# A nanobody against a Bacteroidota acylphosphatase

The starting design is a nanobody (VHH) that lies across two helices of its target, an acylphosphatase from a Bacteroidota bacterium. All structures and binding effects here come from computation rather than experiment.

Target sequence, possibly one domain of the protein: MPRARWRVQIFGKVQGVFFRKYAQMTAESLGLGGFVQNEPDGSVLAEIEGEEDALEKFVQWAHRGSPAARVERVVVKKDLPLVGEQAFRITG

Starting nanobody: QVQLAESGGGLVQAGGSLRLSCAASGRTLSLYNMGWFRQAPGKERDFVAGILLILGLIYYADSVKGRFTITRDNYKNTLYLQMDSLKPEDTAVYYCKGVLVNLENDNFEKVWGQGTLVTVSS

Predicted structure:
Amino acid sequence: MPRARWRVQIFGKVQGVFFRKYAQMTAESLGLGGFVQNEPDGSVLAEIEGEEDALEKFVQWAHRGSPAARVERVVVKKDLPLVGEQAFRITG
Amino acid sequence: QVQLAESGGGLVQAGGSLRLSCAASGRTLSLYNMGWFRQAPGKERDFVAGILLILGLIYYADSVKGRFTITRDNYKNTLYLQMDSLKPEDTAVYYCKGVLVNLENDNFEKVWGQGTLVTVSS
């Protein structure tokens, strides 16, 4: 039952392909809170918070991404401080 | 248009088992994922178990891990929830949820079933 918070940065052709919308639907289906946003360098950044099994499943999904995405690399930083977010939001 | 219909709810003694079914009909090829939620009296709807259909990834809430098992029959477009070792705190209306995606415009739509009541007596 341990909750954790991870930072996930996704590189590739990941902006302009509905990546954030698919990420939101996936996170909600996994019961995860947090956010997802586009970054100025062309990557997508997410922070995901919840049960560790669900975090791992989100990262598995992120390697595939949205149908039109071409994901080249996913970088995960674990052990972020918990925020207590219940909802998953698109922030930018 | 997708419709979801739950069945299999009822009254069962603690320690018992039930199997819930969620039959999907309509344009079911647009399903992105499916899952089970439950709502106890006076509480919010809580996640129970789900499946990401594109990857076949199954996931459970901690409160049901080891006791509940999700399966599906793609031929019948039916999602099942096998519930074993039931406890009084599992008493709730159980809802099936589908998330649909239209690949032409990448719009998502959420659909819910009508719910099926599960009562676990002590």
């Amino acid at each position: 039952m341990p909750r954790a918070r991870w930072r996930v940065q996704i590189f590739g052709k990941v902006q302009g392909v509905f990546f954030r919308k698919y990420a939101q639907m996936t996170a909600e289906s996994l019961g995860l809170g947090g956010f997802v946003q586009n970054e100025p360098d062309g990557s997508v950044l997410a922070e995901i918070e919840g049960e560790e099994d669900a975090l791992e499943k989100f990262v598995q999904w992120a390697h595939r991404g949205s149908p039109a995405a071409r994901v080249e690399r996913v970088v995960v930083k674990k052990d972020l401080p918990l925020v207590g977010e219940q909802a998953f939001r698109i922030t930018g | 248009q997708v419709q979801l219909a739950e069945s299999g709810g009822g009254l069962v003694q603690a320690g018992g088992s039930l199997r819930l079914s969620c039959a999907a009909s309509g344009r079911t090829l647009s399903l992105y994922n499916m899952g089970w939620f439950r709502q106890a009296p006076g509480k919010e709807r809580d996640f129970v178990a789900g499946i990401l259909l594109i990857l076949g990834l199954i996931y459970y809430a901690d409160s049901v891990k080891g006791r509940f098992t999700i399966t599906r029959d793609n031929y019948k477009n039916t999602l099942y929830l096998q519930m074993d070792s039931l406890k009084p705190e599992d008493t709730a209306v159980y809802y099936c949820k589908g998330v649909l995606v239209n690949l032409e415009n990448d719009n998502f739509e959420k659909v819910w079933g009508q719910g099926t009541l599960v009562t676990v007596s002590s």

Numbering is sequential along each chain, with no antibody scheme applied. The binder's CDR3 loop covers target Phe18 and the helix face bearing Lys21, Tyr22, Met25 and Glu28. CDR1 hydrogen-bonds to target Thr26, Ser29 and Trp61, while CDR2 reaches toward target Lys57 and Trp61. Framework Lys65 forms salt bridges with target Glu51 and Asp53.

Each step makes swaps in the binder, starting from the best design so far, and is judged against that design.

## CDR3 and CDR1 along the Tyr22 helix

Q: Val101 in CDR3 rests against target Tyr22. What does V101L do?

A: The modelled interface deteriorates, and the swap is dropped. No reliable binding pose emerges; leucine's extra length may be hard to accommodate beside the ring.

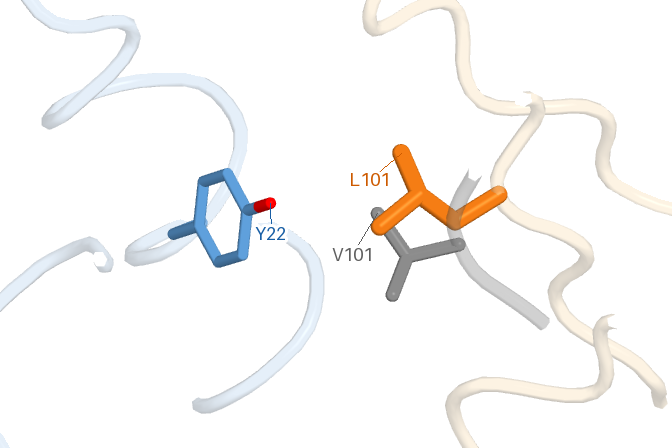
V101L beside target Tyr22, with the old side chain gray, the new one orange and target residues blue. In every panel, a dashed line is a polar contact in that particular model; the discussion ignores those that don't recur across predictions.

Q: Leu52 in CDR2 touches target Thr26. In CDR3, Asp106 contacts target Phe18 and hydrogen-bonds to Tyr22, while Lys110 touches target Met25 and pairs with Glu28. What follows from L52W, D106E and K110R together?

A: A large deterioration of the modelled interface rules out the set. The pose becomes uncertain. Every side chain grows, so crowding is plausible, but no single swap can be blamed.

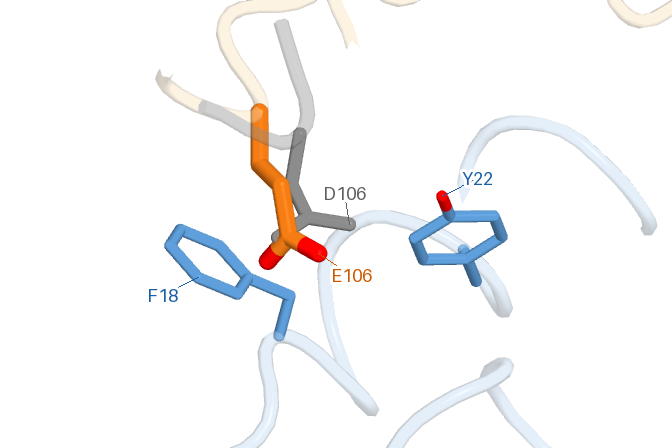
D106E with target Phe18 and Tyr22.

Q: Asn33 in CDR1 sits against target Ser29 and hydrogen-bonds to it. How does N33S fare?

A: The modelled interface improves, making this the best design so far. Ser33 keeps the hydrogen bond with less bulk, which probably lets the loop settle more easily against the helix. Binder Asp62 loses its hydrogen bond to the target's Met1 backbone.

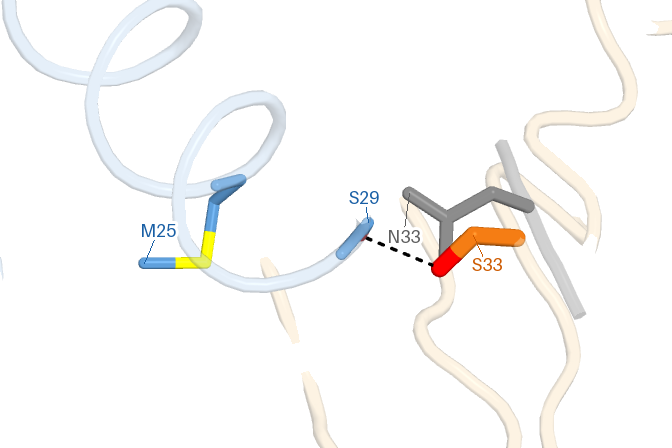
N33S near target Met25 and Ser29.

Q: Phe108 in CDR3 lies across target Lys21, Tyr22 and Met25. What happens with F108I?

A: The modelled interface deteriorates sharply, with no dependable pose, so Phe108 stays. Isoleucine is also hydrophobic, which suggests that this patch needs the breadth and flatness of the ring.

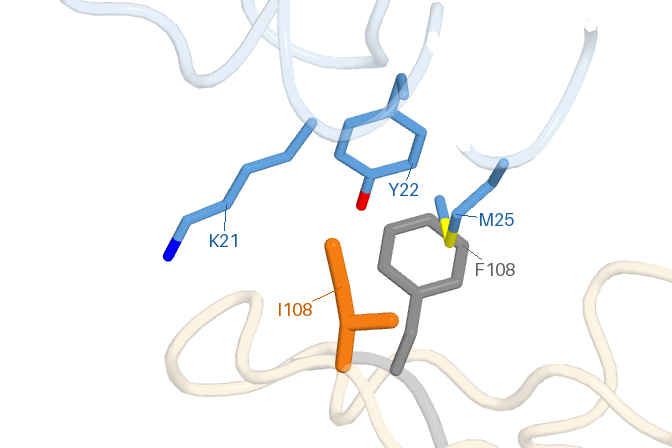
F108I with target Lys21, Tyr22 and Met25.

## CDR2 and the neighbouring loops

Q: Binder Leu57 in CDR2 leans on target Lys57, and Asp106 meets target Phe18 and Tyr22. What comes of L57M with D106R?

A: The pair is discarded because the modelled interface deteriorates. Met57 extends its reach to target Gln60 and Trp61, but Arg106 touches only Phe18, and binder Val101 also leaves Tyr22. Exposing that tyrosine may cost more than the methionine gains.

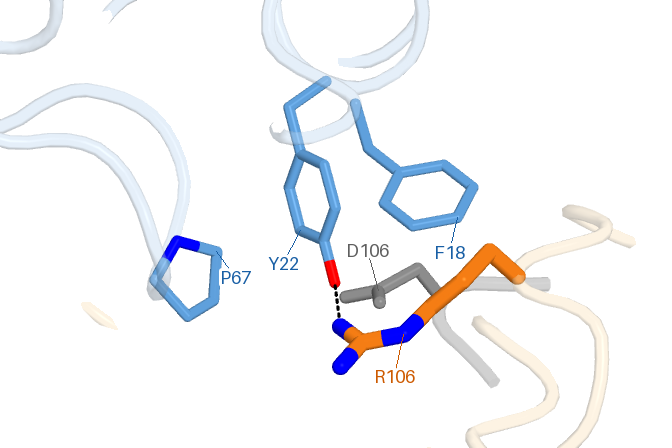
D106R near target Phe18, Tyr22 and Pro67.

Q: Ser33 hydrogen-bonds to target Ser29. Tyr59 in CDR2 contacts target Ser29 and Leu30 and bonds to the Ser29 backbone. What do S33R and Y59M do?

A: They make the modelled interface deteriorate severely, and neither is kept. No trustworthy pose remains. Arginine may crowd a spot that suits serine, and methionine lacks tyrosine's hydroxyl; either could matter.

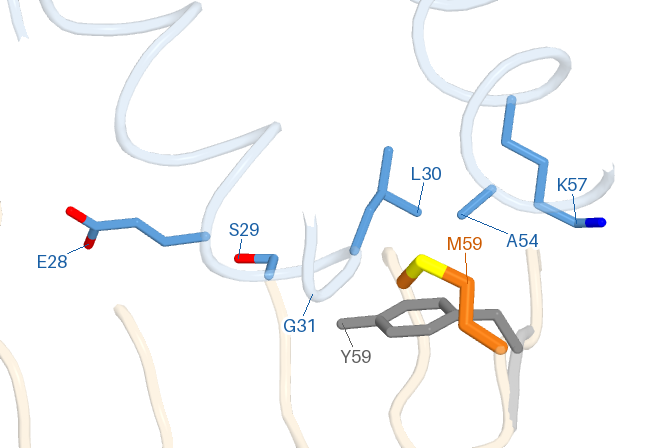
Y59M overlaid on the earlier pose, near target Ser29, Leu30 and Lys57.

Q: Leu52 now only grazes target Thr26. What is the effect of L52I?

A: The modelled interface deteriorates, and leucine remains. Ile52 does settle against Thr26, but binder Asn107, over in CDR3, loses its hydrogen bond to target Lys21. The branched side chain may nudge the binder, trading one contact for another.

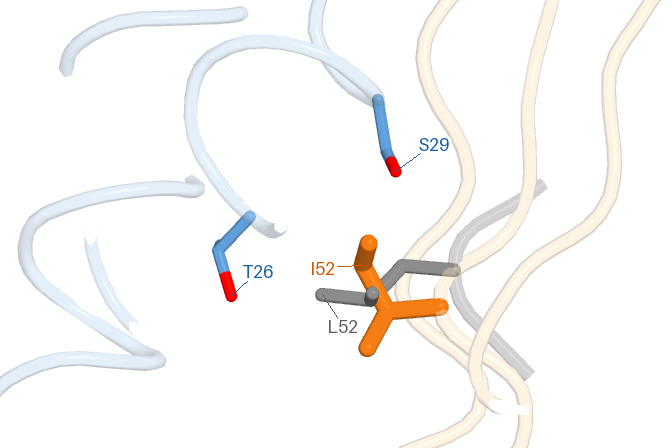
L52I with target Thr26 and Ser29.

Q: Binder Leu57 touches target Lys57, Ile58 just brushes it, and Phe108 covers target Lys21, Tyr22 and Met25. How do L57F, I58H and F108E fare?

A: The modelled interface deteriorates heavily, leaving no credible pose, and the set is abandoned. Replacing the ring with a charge on a largely nonpolar patch is a likely cause, though the CDR2 swaps may contribute.

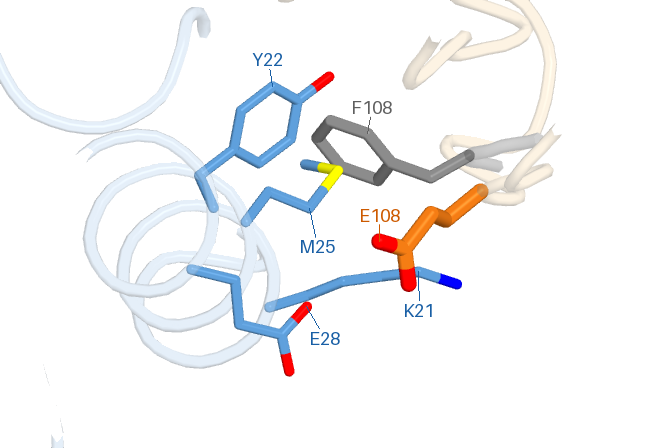
F108E among target Lys21, Tyr22, Met25 and Glu28.

## Around target Phe18, Tyr22 and Met25

Q: Asp106 contacts target Phe18 and Tyr22, beside Phe108 on target Lys21, Tyr22 and Met25. What follows from D106T and F108L?

A: Both are rejected, as the modelled interface deteriorates greatly. The binder shifts: Thr106 bonds through its backbone to target Lys21, and Leu108 moves to target Gln24, Met25 and Glu28. Binder Leu55 and Leu57 come away from target Trp61 and Lys57. New contacts elsewhere apparently cannot make up for the lost grip.

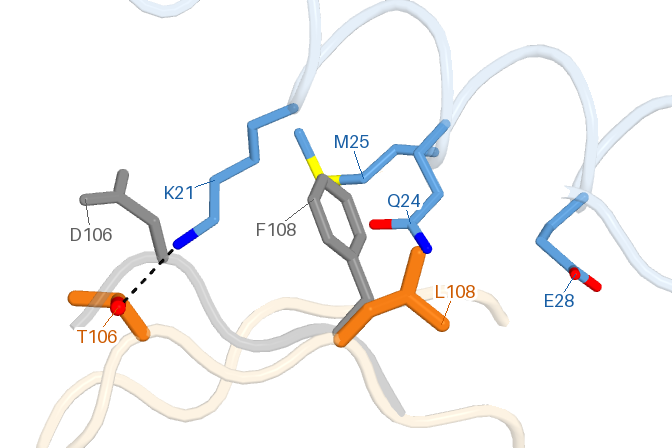
F108L and D106T, with the old binder overlaid on the new pose, near target Lys21, Gln24, Met25 and Glu28.

Q: Val101 still touches target Tyr22. What does V101L do with Ser33 in place?

A: Again the modelled interface deteriorates, so valine stays. This time Leu101 holds a pose against Tyr22, and binder Asp62 regains its bond to target Met1. These contacts do not explain the decline.

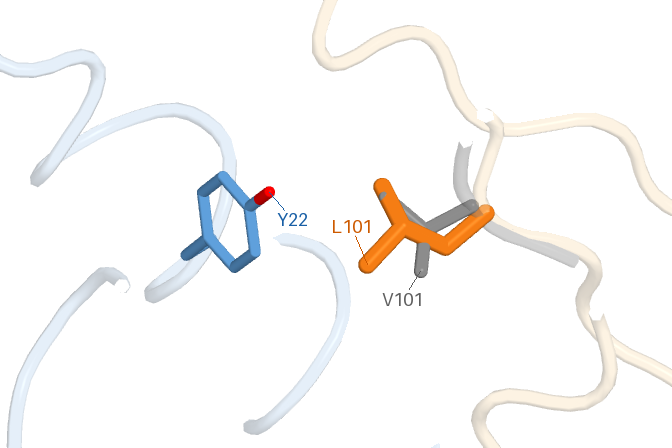
V101L next to target Tyr22.

Q: Asp106 hydrogen-bonds to target Tyr22, which Phe108 also touches. What happens under D106E and F108V?

A: The modelled interface deteriorates steeply, and the pair is set aside. No pose can be trusted. Valine offers even less surface than isoleucine did, a plausible cause, though the longer acid may also interfere.

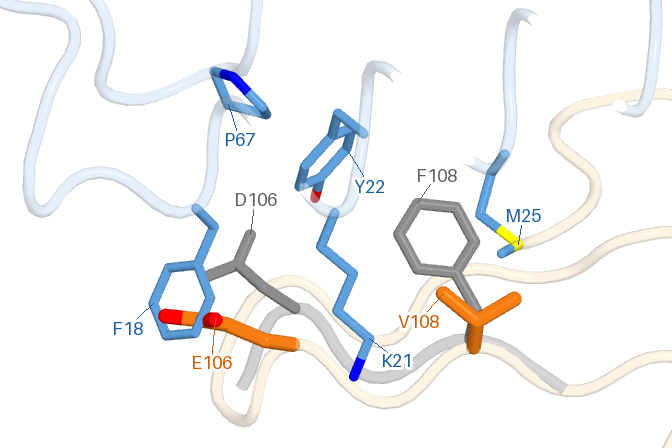
D106E and F108V overlaid on the earlier pose, near target Phe18, Lys21, Tyr22 and Met25.

Q: Tyr32 in CDR1 rests on target Tyr22 and hydrogen-bonds to Thr26 and Trp61. Ser33 bonds to target Ser29, and Phe108 covers the Met25 patch. What do Y32W, S33D and F108Y produce?

A: The result is a major deterioration of the modelled interface, and none is retained. Without a reliable pose, the cause is open. Tryptophan removes a bonding hydroxyl, while the other swaps add charge or polarity close to the helix.

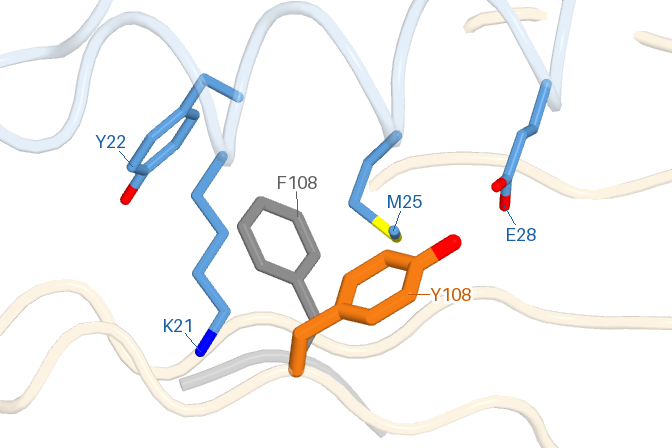
F108Y overlaid on the earlier pose, near target Lys21, Tyr22, Met25 and Glu28.

Q: Y32F removes the hydroxyl that bonds to target Thr26 and Trp61, while F108Y adds one to the ring lying on target Lys21, Tyr22 and Met25. How does the pair fare?

A: The modelled interface deteriorates markedly, so the original rings stay. Phe32 touches target Tyr22, Met25 and Thr26 but forms no hydrogen bonds. Tyr108 bonds to target Glu28 and keeps Met25, yet leaves Lys21 and Tyr22. Binder Asp106 and Asn107 lose their hydrogen bonds too. Hydroxyl placement seems important, although the two effects cannot be separated.

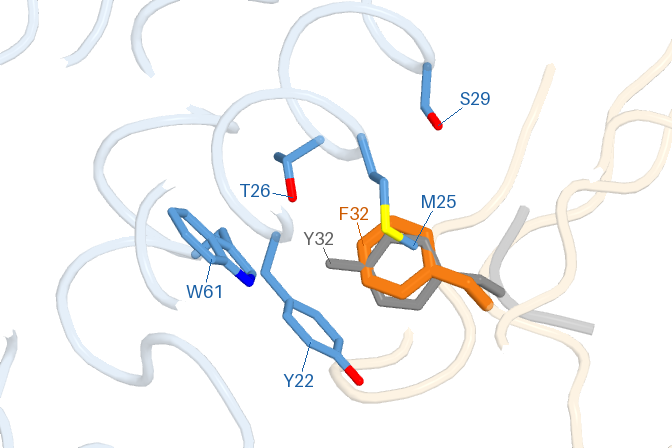
Y32F with target Tyr22, Met25, Thr26 and Trp61.

Q: Ser33 bonds to target Ser29, binder Leu57 meets target Lys57, and Leu103 in CDR3 skims target Tyr22 and Pro67. What comes of S33Y, L57P and L103I?

A: The modelled interface deteriorates badly, and all are dropped. The pose is unresolved. Tyrosine may be too large at position 33, and proline could distort the CDR2 backbone.

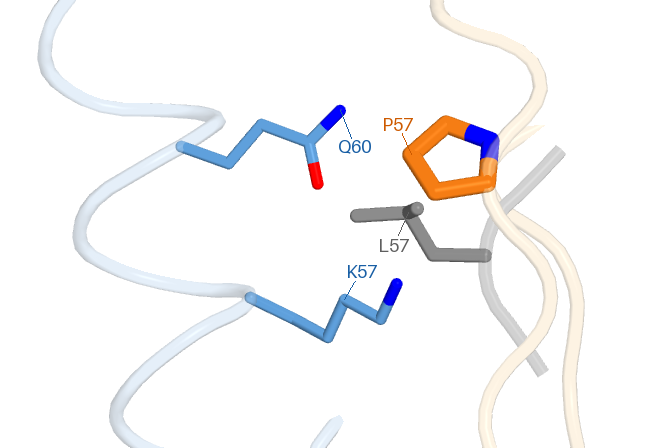
L57P near target Lys57 and Gln60.

Q: Asp106 touches target Phe18 and Tyr22 and hydrogen-bonds to the latter. What does D106P do alone?

A: The modelled interface deteriorates, and aspartate is retained. Pro106 touches both rings and bonds through its backbone to target Lys21, while binder Asp62 regains its bond to target Met1. Losing the polar partner for Tyr22, or stiffening the loop, may outweigh those gains.

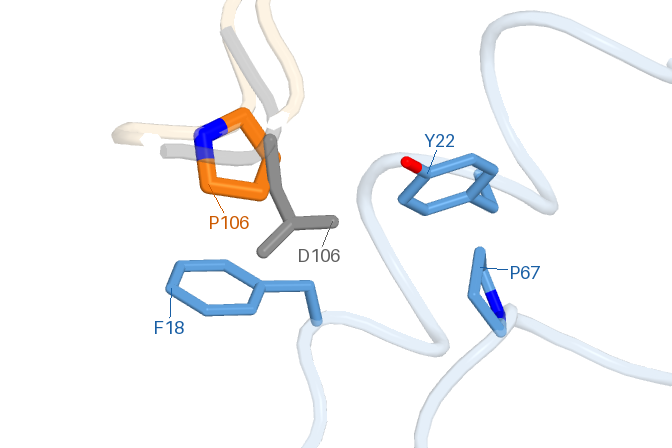
D106P with target Phe18, Tyr22 and Pro67.

Q: Val101 and Asp106 both contact target Tyr22, and Asp106 also reaches Phe18. What follows from V101L with D106S?

A: This pair also makes the modelled interface deteriorate and goes no further. Leu101 stays on Tyr22, but Ser106 touches only Phe18. V101L is already unfavorable alone, so serine's share is unclear.

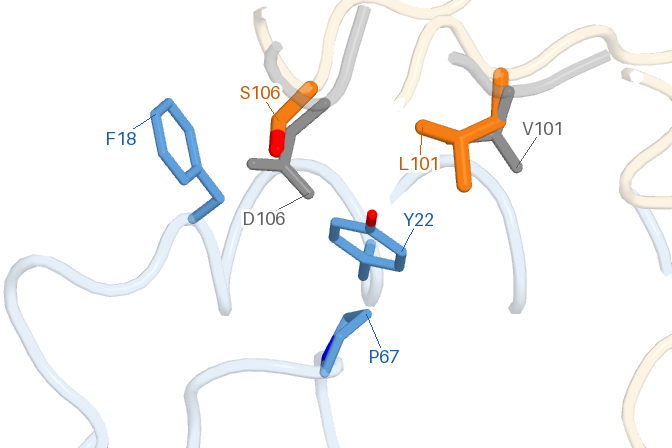
D106S and V101L near target Phe18, Tyr22 and Pro67.

## Target Glu28 and the edges of the site

Q: Val99 in CDR3 lightly touches target Met25 and Ser29, and Lys110 forms a salt bridge with target Glu28. What do V99D and K110R do?

A: The modelled interface improves, and both enter the best design so far. Arg110 keeps the salt bridge, while Asp99 lies against Met25, close to the like charge of Glu28. Binder Phe47 gains contact with target Ser29, Tyr59 with Lys57, and Asp62 with the Met1 backbone. However, binder Asp106 releases target Tyr22, and Asn107 loses its bond to Lys21. Arginine may offset the neighbouring acids as the binder resettles, but neither swap can be credited alone.

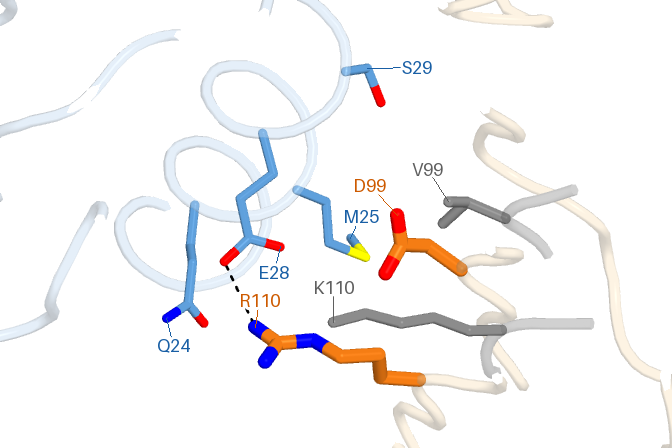
V99D and K110R near target Gln24, Met25, Glu28 and Ser29.

Q: Leu52 grazes target Thr26 and Trp61, Leu55 in CDR2 rests on target Trp61 and Arg64, and Leu103 only brushes target Tyr22. How do L52I, L55D and L103E fare?

A: With these the modelled interface improves, and all are carried forward. Ile52 sits against Thr26, and Asp55 has no lasting target contact. Glu103 lies against target Phe18 and Tyr22 and hydrogen-bonds to the tyrosine, plausibly taking over the role Asp106 gave up. L52I was unfavorable alone in an earlier design, so its partners or the changed background probably matter.

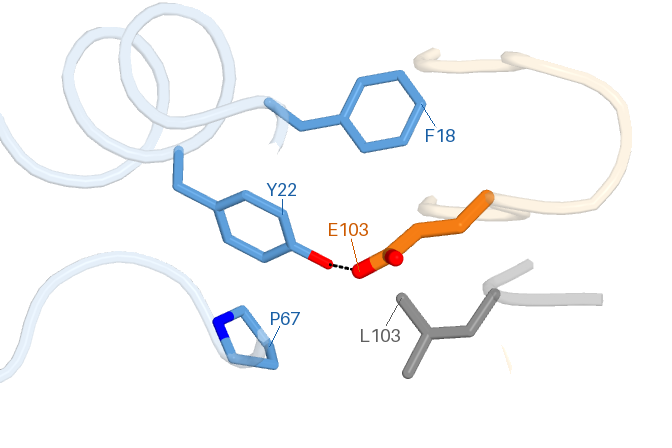
L103E with target Phe18, Tyr22 and Pro67.

## The whole interface

The best design overall carries N33S, L52I, L55D, V99D, L103E and K110R. Its modelled interface is greatly improved over the start and is predicted with confidence.

Final nanobody: QVQLAESGGGLVQAGGSLRLSCAASGRTLSLYSMGWFRQAPGKERDFVAGIILIDGLIYYADSVKGRFTITRDNYKNTLYLQMDSLKPEDTAVYYCKGDLVNEENDNFERVWGQGTLVTVSS

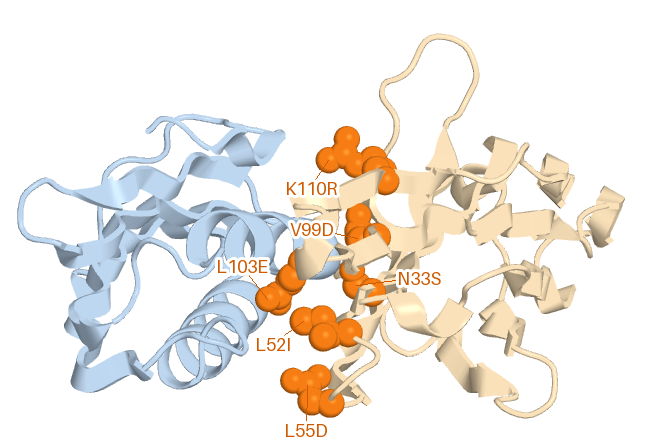
The final complex, with the target pale blue, the binder pale orange and side chains that differ from the start as orange spheres.

The predictions favor close coverage of target Phe18, Lys21, Tyr22 and Met25, with phenylalanine at binder position 108 and compact valine at 101. They also favor an acidic side chain that can hydrogen-bond to target Tyr22, supplied first by Asp106 and finally by Glu103.

In CDR1, the preferred arrangement is Tyr32 bonding to target Thr26 and Trp61, beside a small, polar Ser33 bonding to Ser29. Target Glu28 is met by positive charges, binder Lys97 and Arg110, with Asp99 tolerated nearby. Farther along, binder Phe47, Ile52, Leu57 and Tyr59 provide nonpolar contact from target Thr26 and Leu30 to Lys57, and Lys65 pairs with target Asp53.

The predictions argue most strongly against replacing Phe108, since every variant lacking it fares far worse. They also disfavor leucine at 101 and proline at 106. Bulky or charged residues at 33 and replacements for Tyr32 look risky, though these appear only alongside other swaps.